Side-chain changes in a nanobody designed against a phage family protein

The target is a phage family protein with this sequence: MLDNLEKARQEKNISLVSMATVLGVKYQTLREKINGTSEFKFKEALIIQEEFFPEYEIKFLFKK

The starting nanobody, numbered sequentially along its chain, is: QVQLVETGGGLVQAGGSLRLSCAASGNISRLILMGWYRQAPGKQRELVAAITRSGATNYADSVQGRFTISRDNAKNAVYLQMNSLTPEDTAVYFCNAELRLSRRTGRFEDYWGQGTQVTVSS

Computed backbone of the complex, before any changes:
Amino acid sequence: MLDNLEKARQEKNISLVSMATVLGVKYQTLREKINGTSEFKFKEALIIQEEFFPEYEIKFLFKK
Amino acid sequence: QVQLVETGGGLVQAGGSLRLSCAASGNISRLILMGWYRQAPGKQRELVAAITRSGATNYADSVQGRFTISRDNAKNAVYLQMNSLTPEDTAVYFCNAELRLSRRTGRFEDYWGQGTQVTVSS
């Protein structure tokens, strides 16, 4: 579970659908990556940080 | 503020097709995503399809290959072509738009249409 990413997302009211669609992944695939069942690719983590969370450090958001 | 106007719902026989339309108006310059959700009686509202301004799409597994979302950026409208309908598709369909409220905070806000009934008879 990527707790820091999920908390930041909820604080900003950003939907999982928006993140999944911008990343080009299925909604369920994004849920699996956030839950830790599947890994984010580095390119995906960069896209998320740059598009949705530019004020956060990437290592903080994706810390397990 | 943003207003969303849905059209195109109705009654159709199983195997048939419908096309839903949703037009967005108001302050839409920061629109990130538009899409369709549906809610059947006694069930939670669920994603059907979504599309970004650039045309990237996402579909629920239950509609993949049968439904197509498309976008007219000049009209700020999205369309849902629904083919091969089954009674399980019967629901109220809601248009949704997500916008970035502020570049500084990055906070988002959702807007919803009134909903349009789709009824698929067997």

None of these binders has been made or assayed; structures and binding effects alike are computed.

The first candidate, L31F in CDR1, scores below the starting design, our initial incumbent. Leu31 has no persistent contact with the target, yet with Phe there the binder cannot be placed reliably. No lost contact explains this.

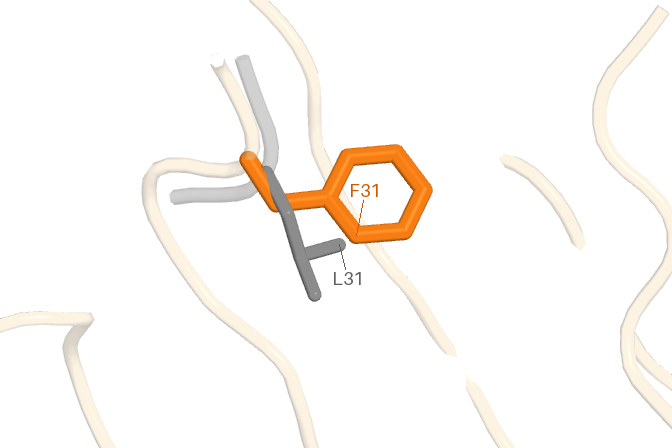
L31F, with no target residue near enough to draw; close-ups show the old side chain in gray, the new in orange and target residues in blue. Dashes in these pictures mark polar contacts in a single prediction; the text counts only contacts that most of the models share.

Pairing R100K with F108Q, both in CDR3, leaves predicted binding about the same. Lys100 keeps arginine's hydrogen bond to the backbone of target Glu51. Gln108 retains the main-chain bonds to target Lys12 and Asn13 and still rests against Ile14, but lets go of target Phe52. Elsewhere, binder Leu33 loses target Val17, and binder Glu98 its bond to target Ser18. The tolerance at 108 may reflect how much of the work there falls to the backbone.

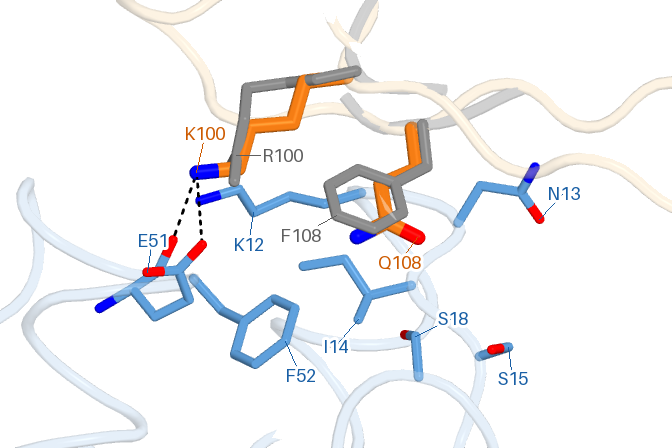
F108Q and R100K with target Lys12, Asn13, Ile14, Glu51 and Phe52 among the residues shown.

R100Y is predicted to weaken binding. Arg100 reaches the backbone of target Glu51, whereas the tyrosine variant has no dependable binding mode. Since lysine preserves that bond, the site probably prefers a flexible, positively charged donor to a rigid ring.

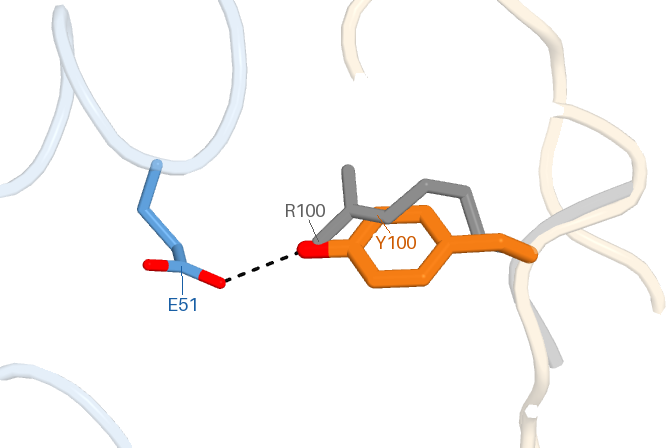
R100Y beside target Glu51.

In CDR1, I32L scores level with the incumbent. Ile32 only grazes target Ser18; leucine, branching farther from the backbone, meets target Phe52, while binder Leu33 loses target Val17. One hydrophobic contact seems to be traded for another, and the change is not kept.

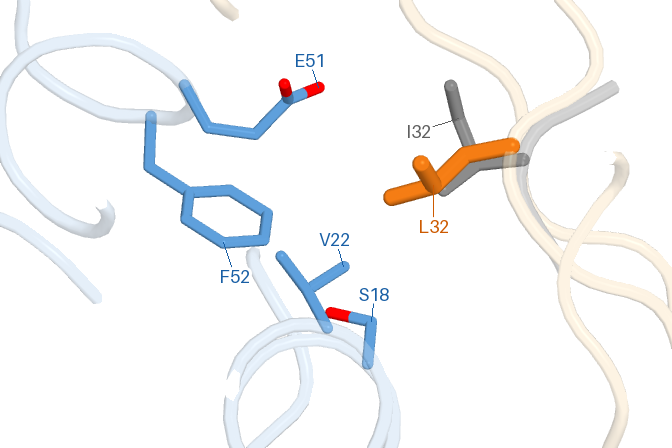
I32L with target Ser18, Val22, Glu51 and Phe52.

T57Q, in CDR2, makes no appreciable difference to the prediction. Threonine and glutamine both just brush target Thr21, so the longer polar side chain finds nothing new, and Thr57 stays.

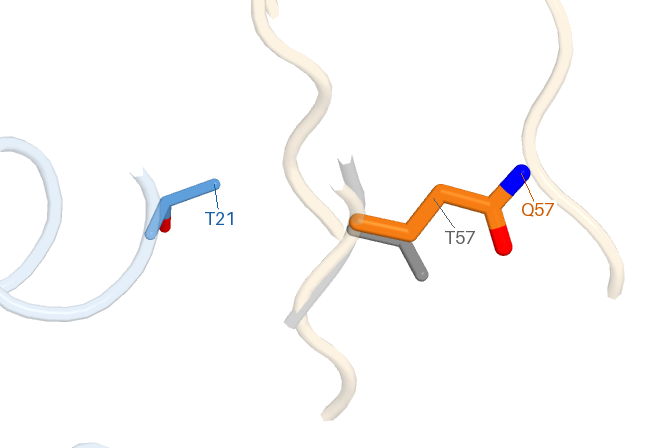
T57Q near target Thr21.

Next door, N58F gives a poorer predicted binder. Asn58 lies against target Thr21 and hydrogen-bonds both to it and to the backbone of target Val25. A phenyl ring cannot replace the amide's hydrogen bonds, which may be why no convincing complex emerges.

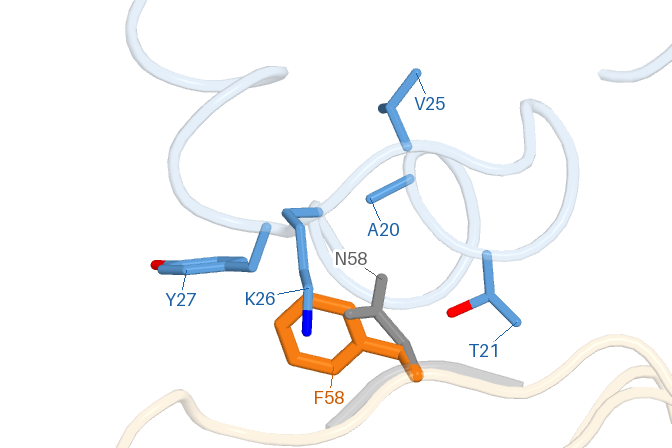
N58F, laid onto the earlier design's pose, with target Ala20, Thr21, Val25, Lys26 and Tyr27.

Together, T52L in CDR2 and E109F in CDR3 are predicted to strengthen binding. Thr52 contacts target Thr21, and leucine extends that contact to Val22, plausibly covering more nonpolar surface on the target helix. Position 109 skims target Asn13 as either residue. Binder Asp110 gains a hydrogen bond to that asparagine, while Leu33 loses target Val17. The leucine offers the more visible explanation, but neither change is tested alone. Both pass into the new incumbent.

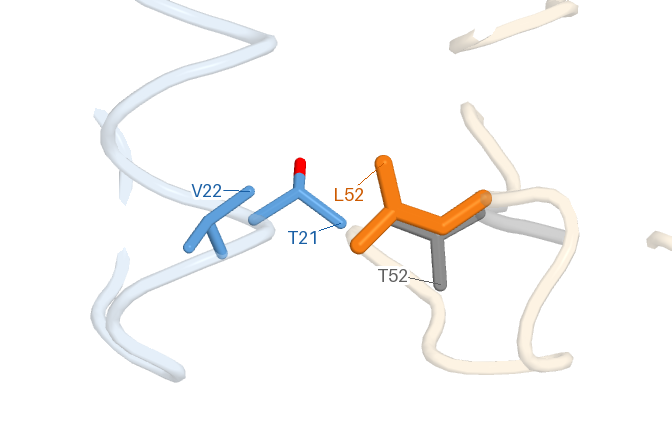
T52L with target Thr21 and Val22.

A candidate with L52Y and R100F scores far below this incumbent. Leu52 had rested on target Thr21 and Val22, and Arg100 had bonded to the backbone of target Glu51, though close to the like charge of target Lys12. With the two rings, the binder's placement becomes uncertain. Crowding at 52 and loss of the donor at 100 could both contribute.

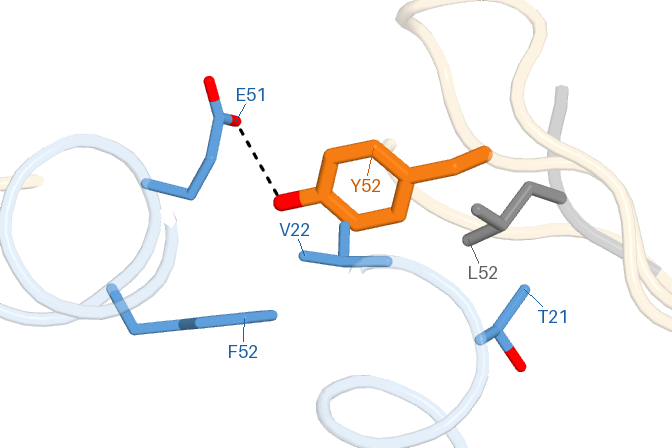
L52Y with target Thr21, Val22, Glu51 and Phe52.

L52P is predicted to bind much more weakly. Leucine's contact with target Thr21 and Val22 gives way to a complex that cannot be modelled with confidence. Proline has less reach and constrains the backbone, so it may distort CDR2 as well as remove packing.

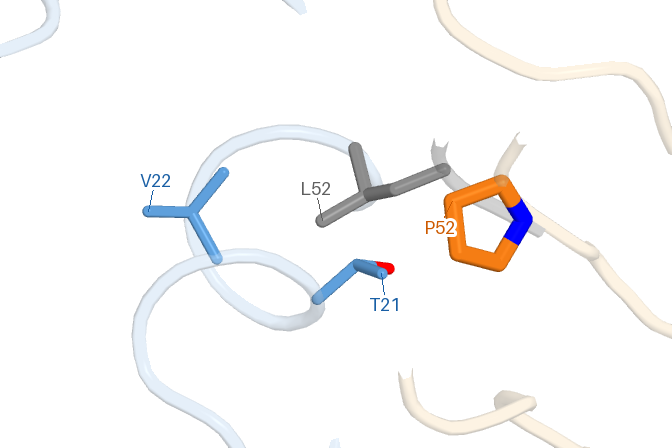
L52P with target Thr21 and Val22.

L99R, in CDR3, outperforms the incumbent in silico and is carried forward. Neither leucine nor arginine holds a steady contact with the target. Instead, binder Leu33 recovers target Val17 and the Thr105 backbone bonds to target Lys12, while Asp110 loses its bond to target Asn13. The benefit is presumably indirect, perhaps through the shape of the loop; the contacts do not settle it.

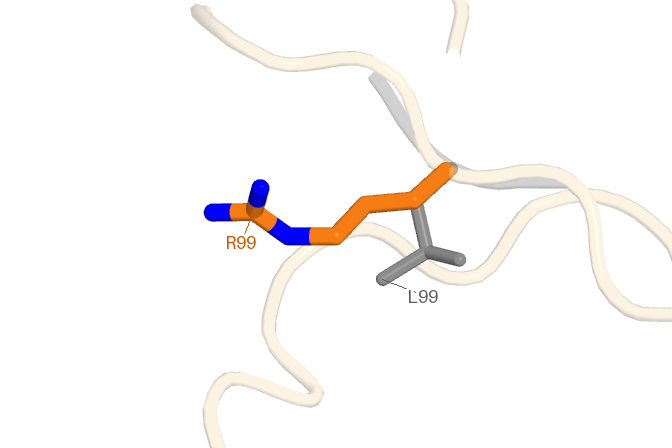
L99R, with no target residue close enough to draw.

Combining R100K and R107Q in CDR3 yields a poorer predicted binder. In the incumbent, Arg100 forms a salt bridge with target Glu51 as well as bonding to its backbone, and lysine keeps only the backbone bond. Gln107 reproduces arginine's bond to the backbone of target Glu11 and its contact with target Lys12, but binder Thr105 loses its bond to that lysine. The salt bridge was absent from the starting design, which might explain why lysine was tolerated earlier, although the accompanying change also differs.

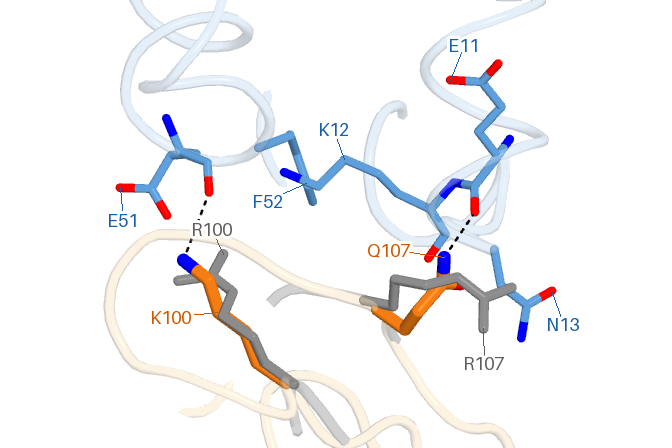
R107Q and R100K with target Glu11, Lys12, Asn13, Glu51 and Phe52.

With L52F and N58F, the design underperforms in silico by a wide margin. Leu52 and Asn58 both bear on target Thr21, one also reaching Val22 and the other the Val25 backbone, and the double variant finds no trustworthy pose. N58F was already unfavorable alone, so the share owed to L52F is unknown.

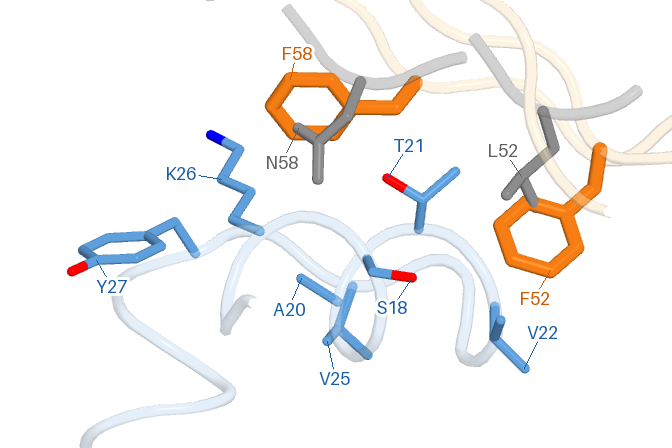
N58F and L52F with target Ser18, Ala20, Thr21, Val22, Val25, Lys26 and Tyr27.

At the same positions, L52T with N58L scores below the incumbent. Returning to threonine keeps target Thr21 but gives up Val22. Leu58 lies against target Thr21 and Lys26 without asparagine's hydrogen bonds, and the backbone bonds from binder Tyr59 to target Lys26 and from Thr105 to target Lys12 also disappear. Nonpolar contact at 58 apparently does not make up for these combined losses.

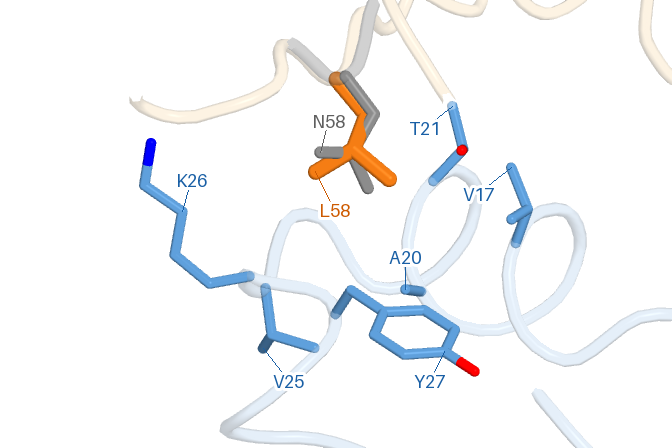
N58L with target Val17, Ala20, Thr21, Val25, Lys26 and Tyr27.

Back in CDR1, I32F is predicted to bind more tightly and becomes the incumbent. Ile32 has no steady contact at this stage, whereas the phenyl ring settles against target Ser18, Val22, Glu51 and Phe52. Only a contact between binder Thr105 and target Glu55 is lost. The ring seems large enough to bridge two helical stretches of the target, where leucine, in the starting background, reached only target Phe52. As this is a single change, the credit is its own.

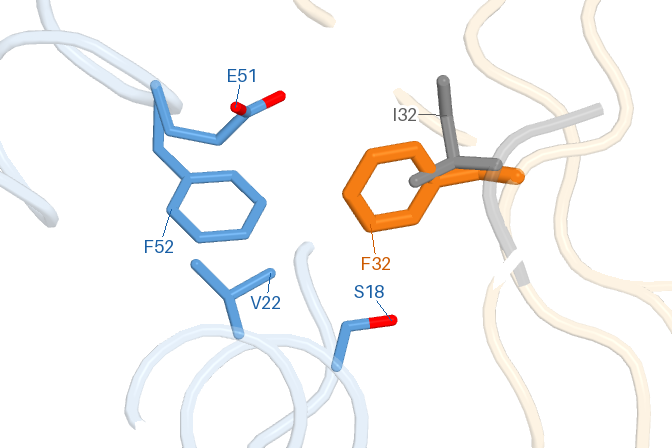
I32F with target Ser18, Val22, Glu51 and Phe52.

F32Y together with Y59A in CDR2 scores about even, so neither is adopted. Tyr32 stays against target Ser18 and Phe52 and hydrogen-bonds to Glu51, but loses Val22. Ala59 keeps the bond to target Lys26, as one would expect of a main-chain interaction. Binder Arg104 and Thr105 pick up target Pro54 and Glu55, respectively. Against that, target Thr21 loses its contact with Leu33 and its hydrogen bond with Asn58, and binder Arg100 approaches the positive charge of target Lys12. Gains and losses may simply cancel.

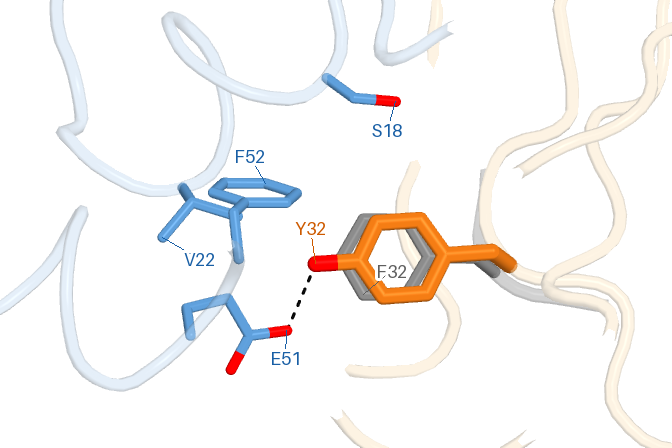
F32Y with target Ser18, Val22, Glu51 and Phe52.

Predicted binding is essentially unchanged by R30S. Neither residue at this CDR1 position engages the target consistently, which fits the indifference to size and charge. The incumbent keeps Arg30.

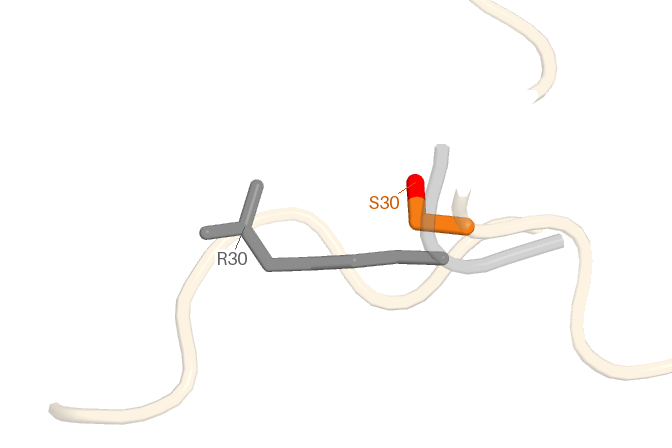
R30S, with no target residue within drawing range.

L33D, also in CDR1, is predicted to weaken binding greatly. Leu33 lies across Val17, Ser18 and Thr21 on the target helix, and with aspartate the binder has no well-defined position. The likely cost is twofold: hydrophobic packing is removed, and a carboxylate would have to shed water against an uncharged surface.

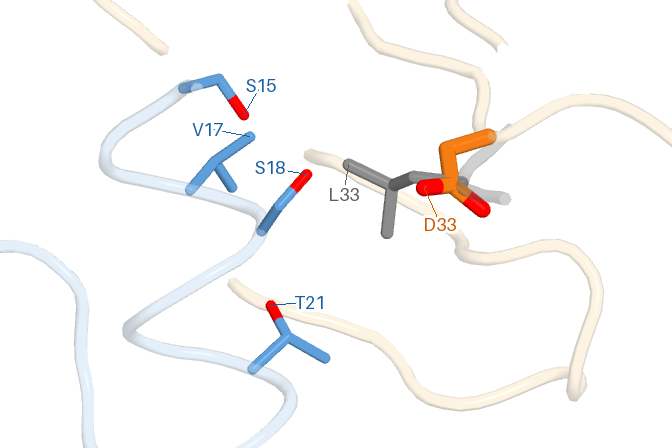
L33D with target Ser15, Val17, Ser18 and Thr21.

T105G in CDR3 scores on a par with the incumbent. Thr105 makes only glancing contact with target Lys12 here, while glycine forms main-chain hydrogen bonds to that lysine and to the backbone of target Glu51. Binder Arg104 also comes against Glu51 and forms a salt bridge. The extra contacts bring no clear predicted gain, possibly because a more flexible loop costs more to order, and Thr105 is retained.

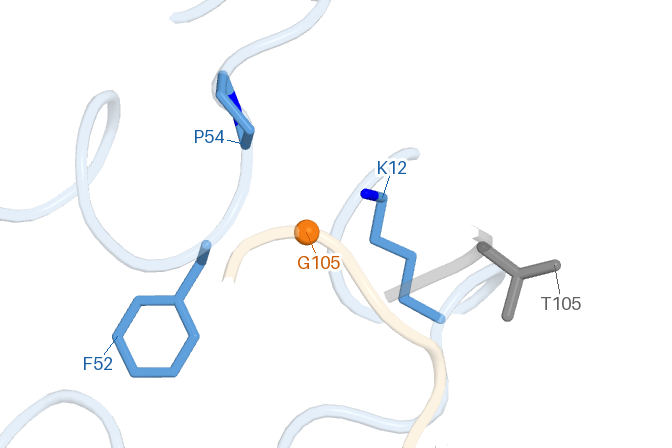
T105G, with the old binder laid onto the new pose, and target Lys12, Phe52 and Pro54.

N58D in CDR2 plus R107N in CDR3 makes a far poorer predicted binder. Asn58 had bonded to target Thr21 and Val25, and Arg107 had lain along target Lys12; the variant gives no reliable complex. Aspartate keeps asparagine's shape but lacks its side-chain donor and adds charge, while asparagine at 107 has much less reach than arginine. Either or both could be responsible.

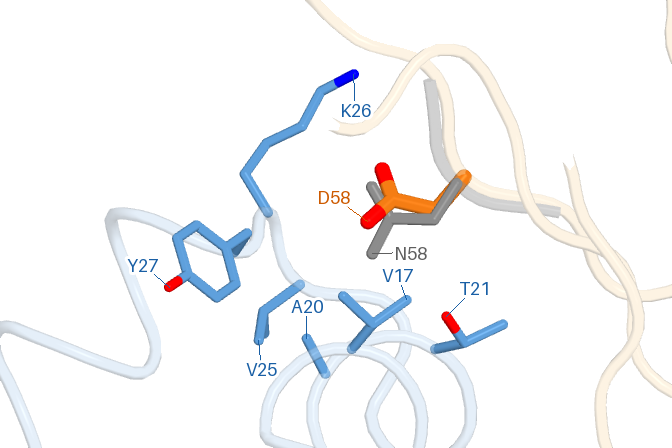
N58D with target Val17, Ala20, Thr21, Val25, Lys26 and Tyr27.

The best design overall carries I32F, T52L, L99R and E109F. It scores far above the start, and its interface is predicted with moderate confidence.

Its sequence is: QVQLVETGGGLVQAGGSLRLSCAASGNISRLFLMGWYRQAPGKQRELVAAILRSGATNYADSVQGRFTISRDNAKNAVYLQMNSLTPEDTAVYFCNAERRLSRRTGRFFDYWGQGTQVTVSS

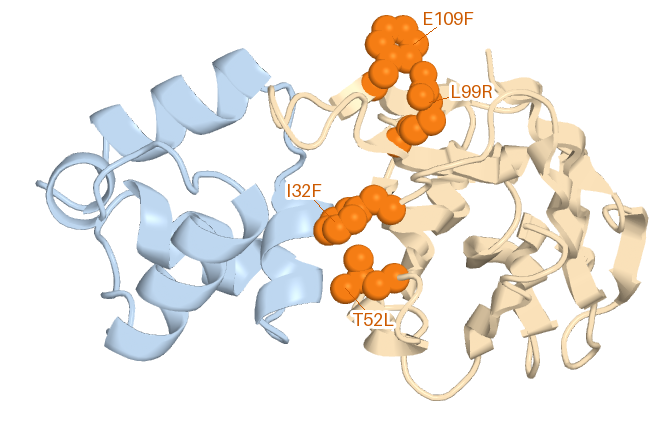
The whole final complex, with the target in pale blue, the binder in pale orange and side chains that differ from the start as orange spheres.

The predictions favor a hydrophobic cover for the target helix bearing Val17, Ser18, Thr21 and Val22. On the binder this means leucines at 33 and 52, supported by framework Leu47, which is never varied, and an aromatic ring at 32 that also reaches target Glu51 and Phe52. Phenylalanine supplies that ring, and tyrosine looks comparable in the one combination tried.

Around this patch they favor specific polar residues: binder Asn58 for target Thr21 and the Val25 backbone, and Arg100 for the backbone and carboxylate of target Glu51. Binder Arg107 and Phe108 hold the target's Lys12 to Ile14 stretch, partly through the main chain. The model also has binder Glu98 bonding to target Ser15 and Ser18, and Asp61 and Gln64 joining the Tyr59 backbone at target Lys26, though positions 61, 64 and 98 go untested. Arg99 is favored without a steady contact, and the separate value of Phe109 is unknown.

The predictions disfavor aspartate at binder position 33, proline at 52, phenylalanine at 31 or 58, and tyrosine at 100. Aromatic rings at 52 and leucine or aspartate at 58 also look best avoided, although that evidence comes only from paired changes.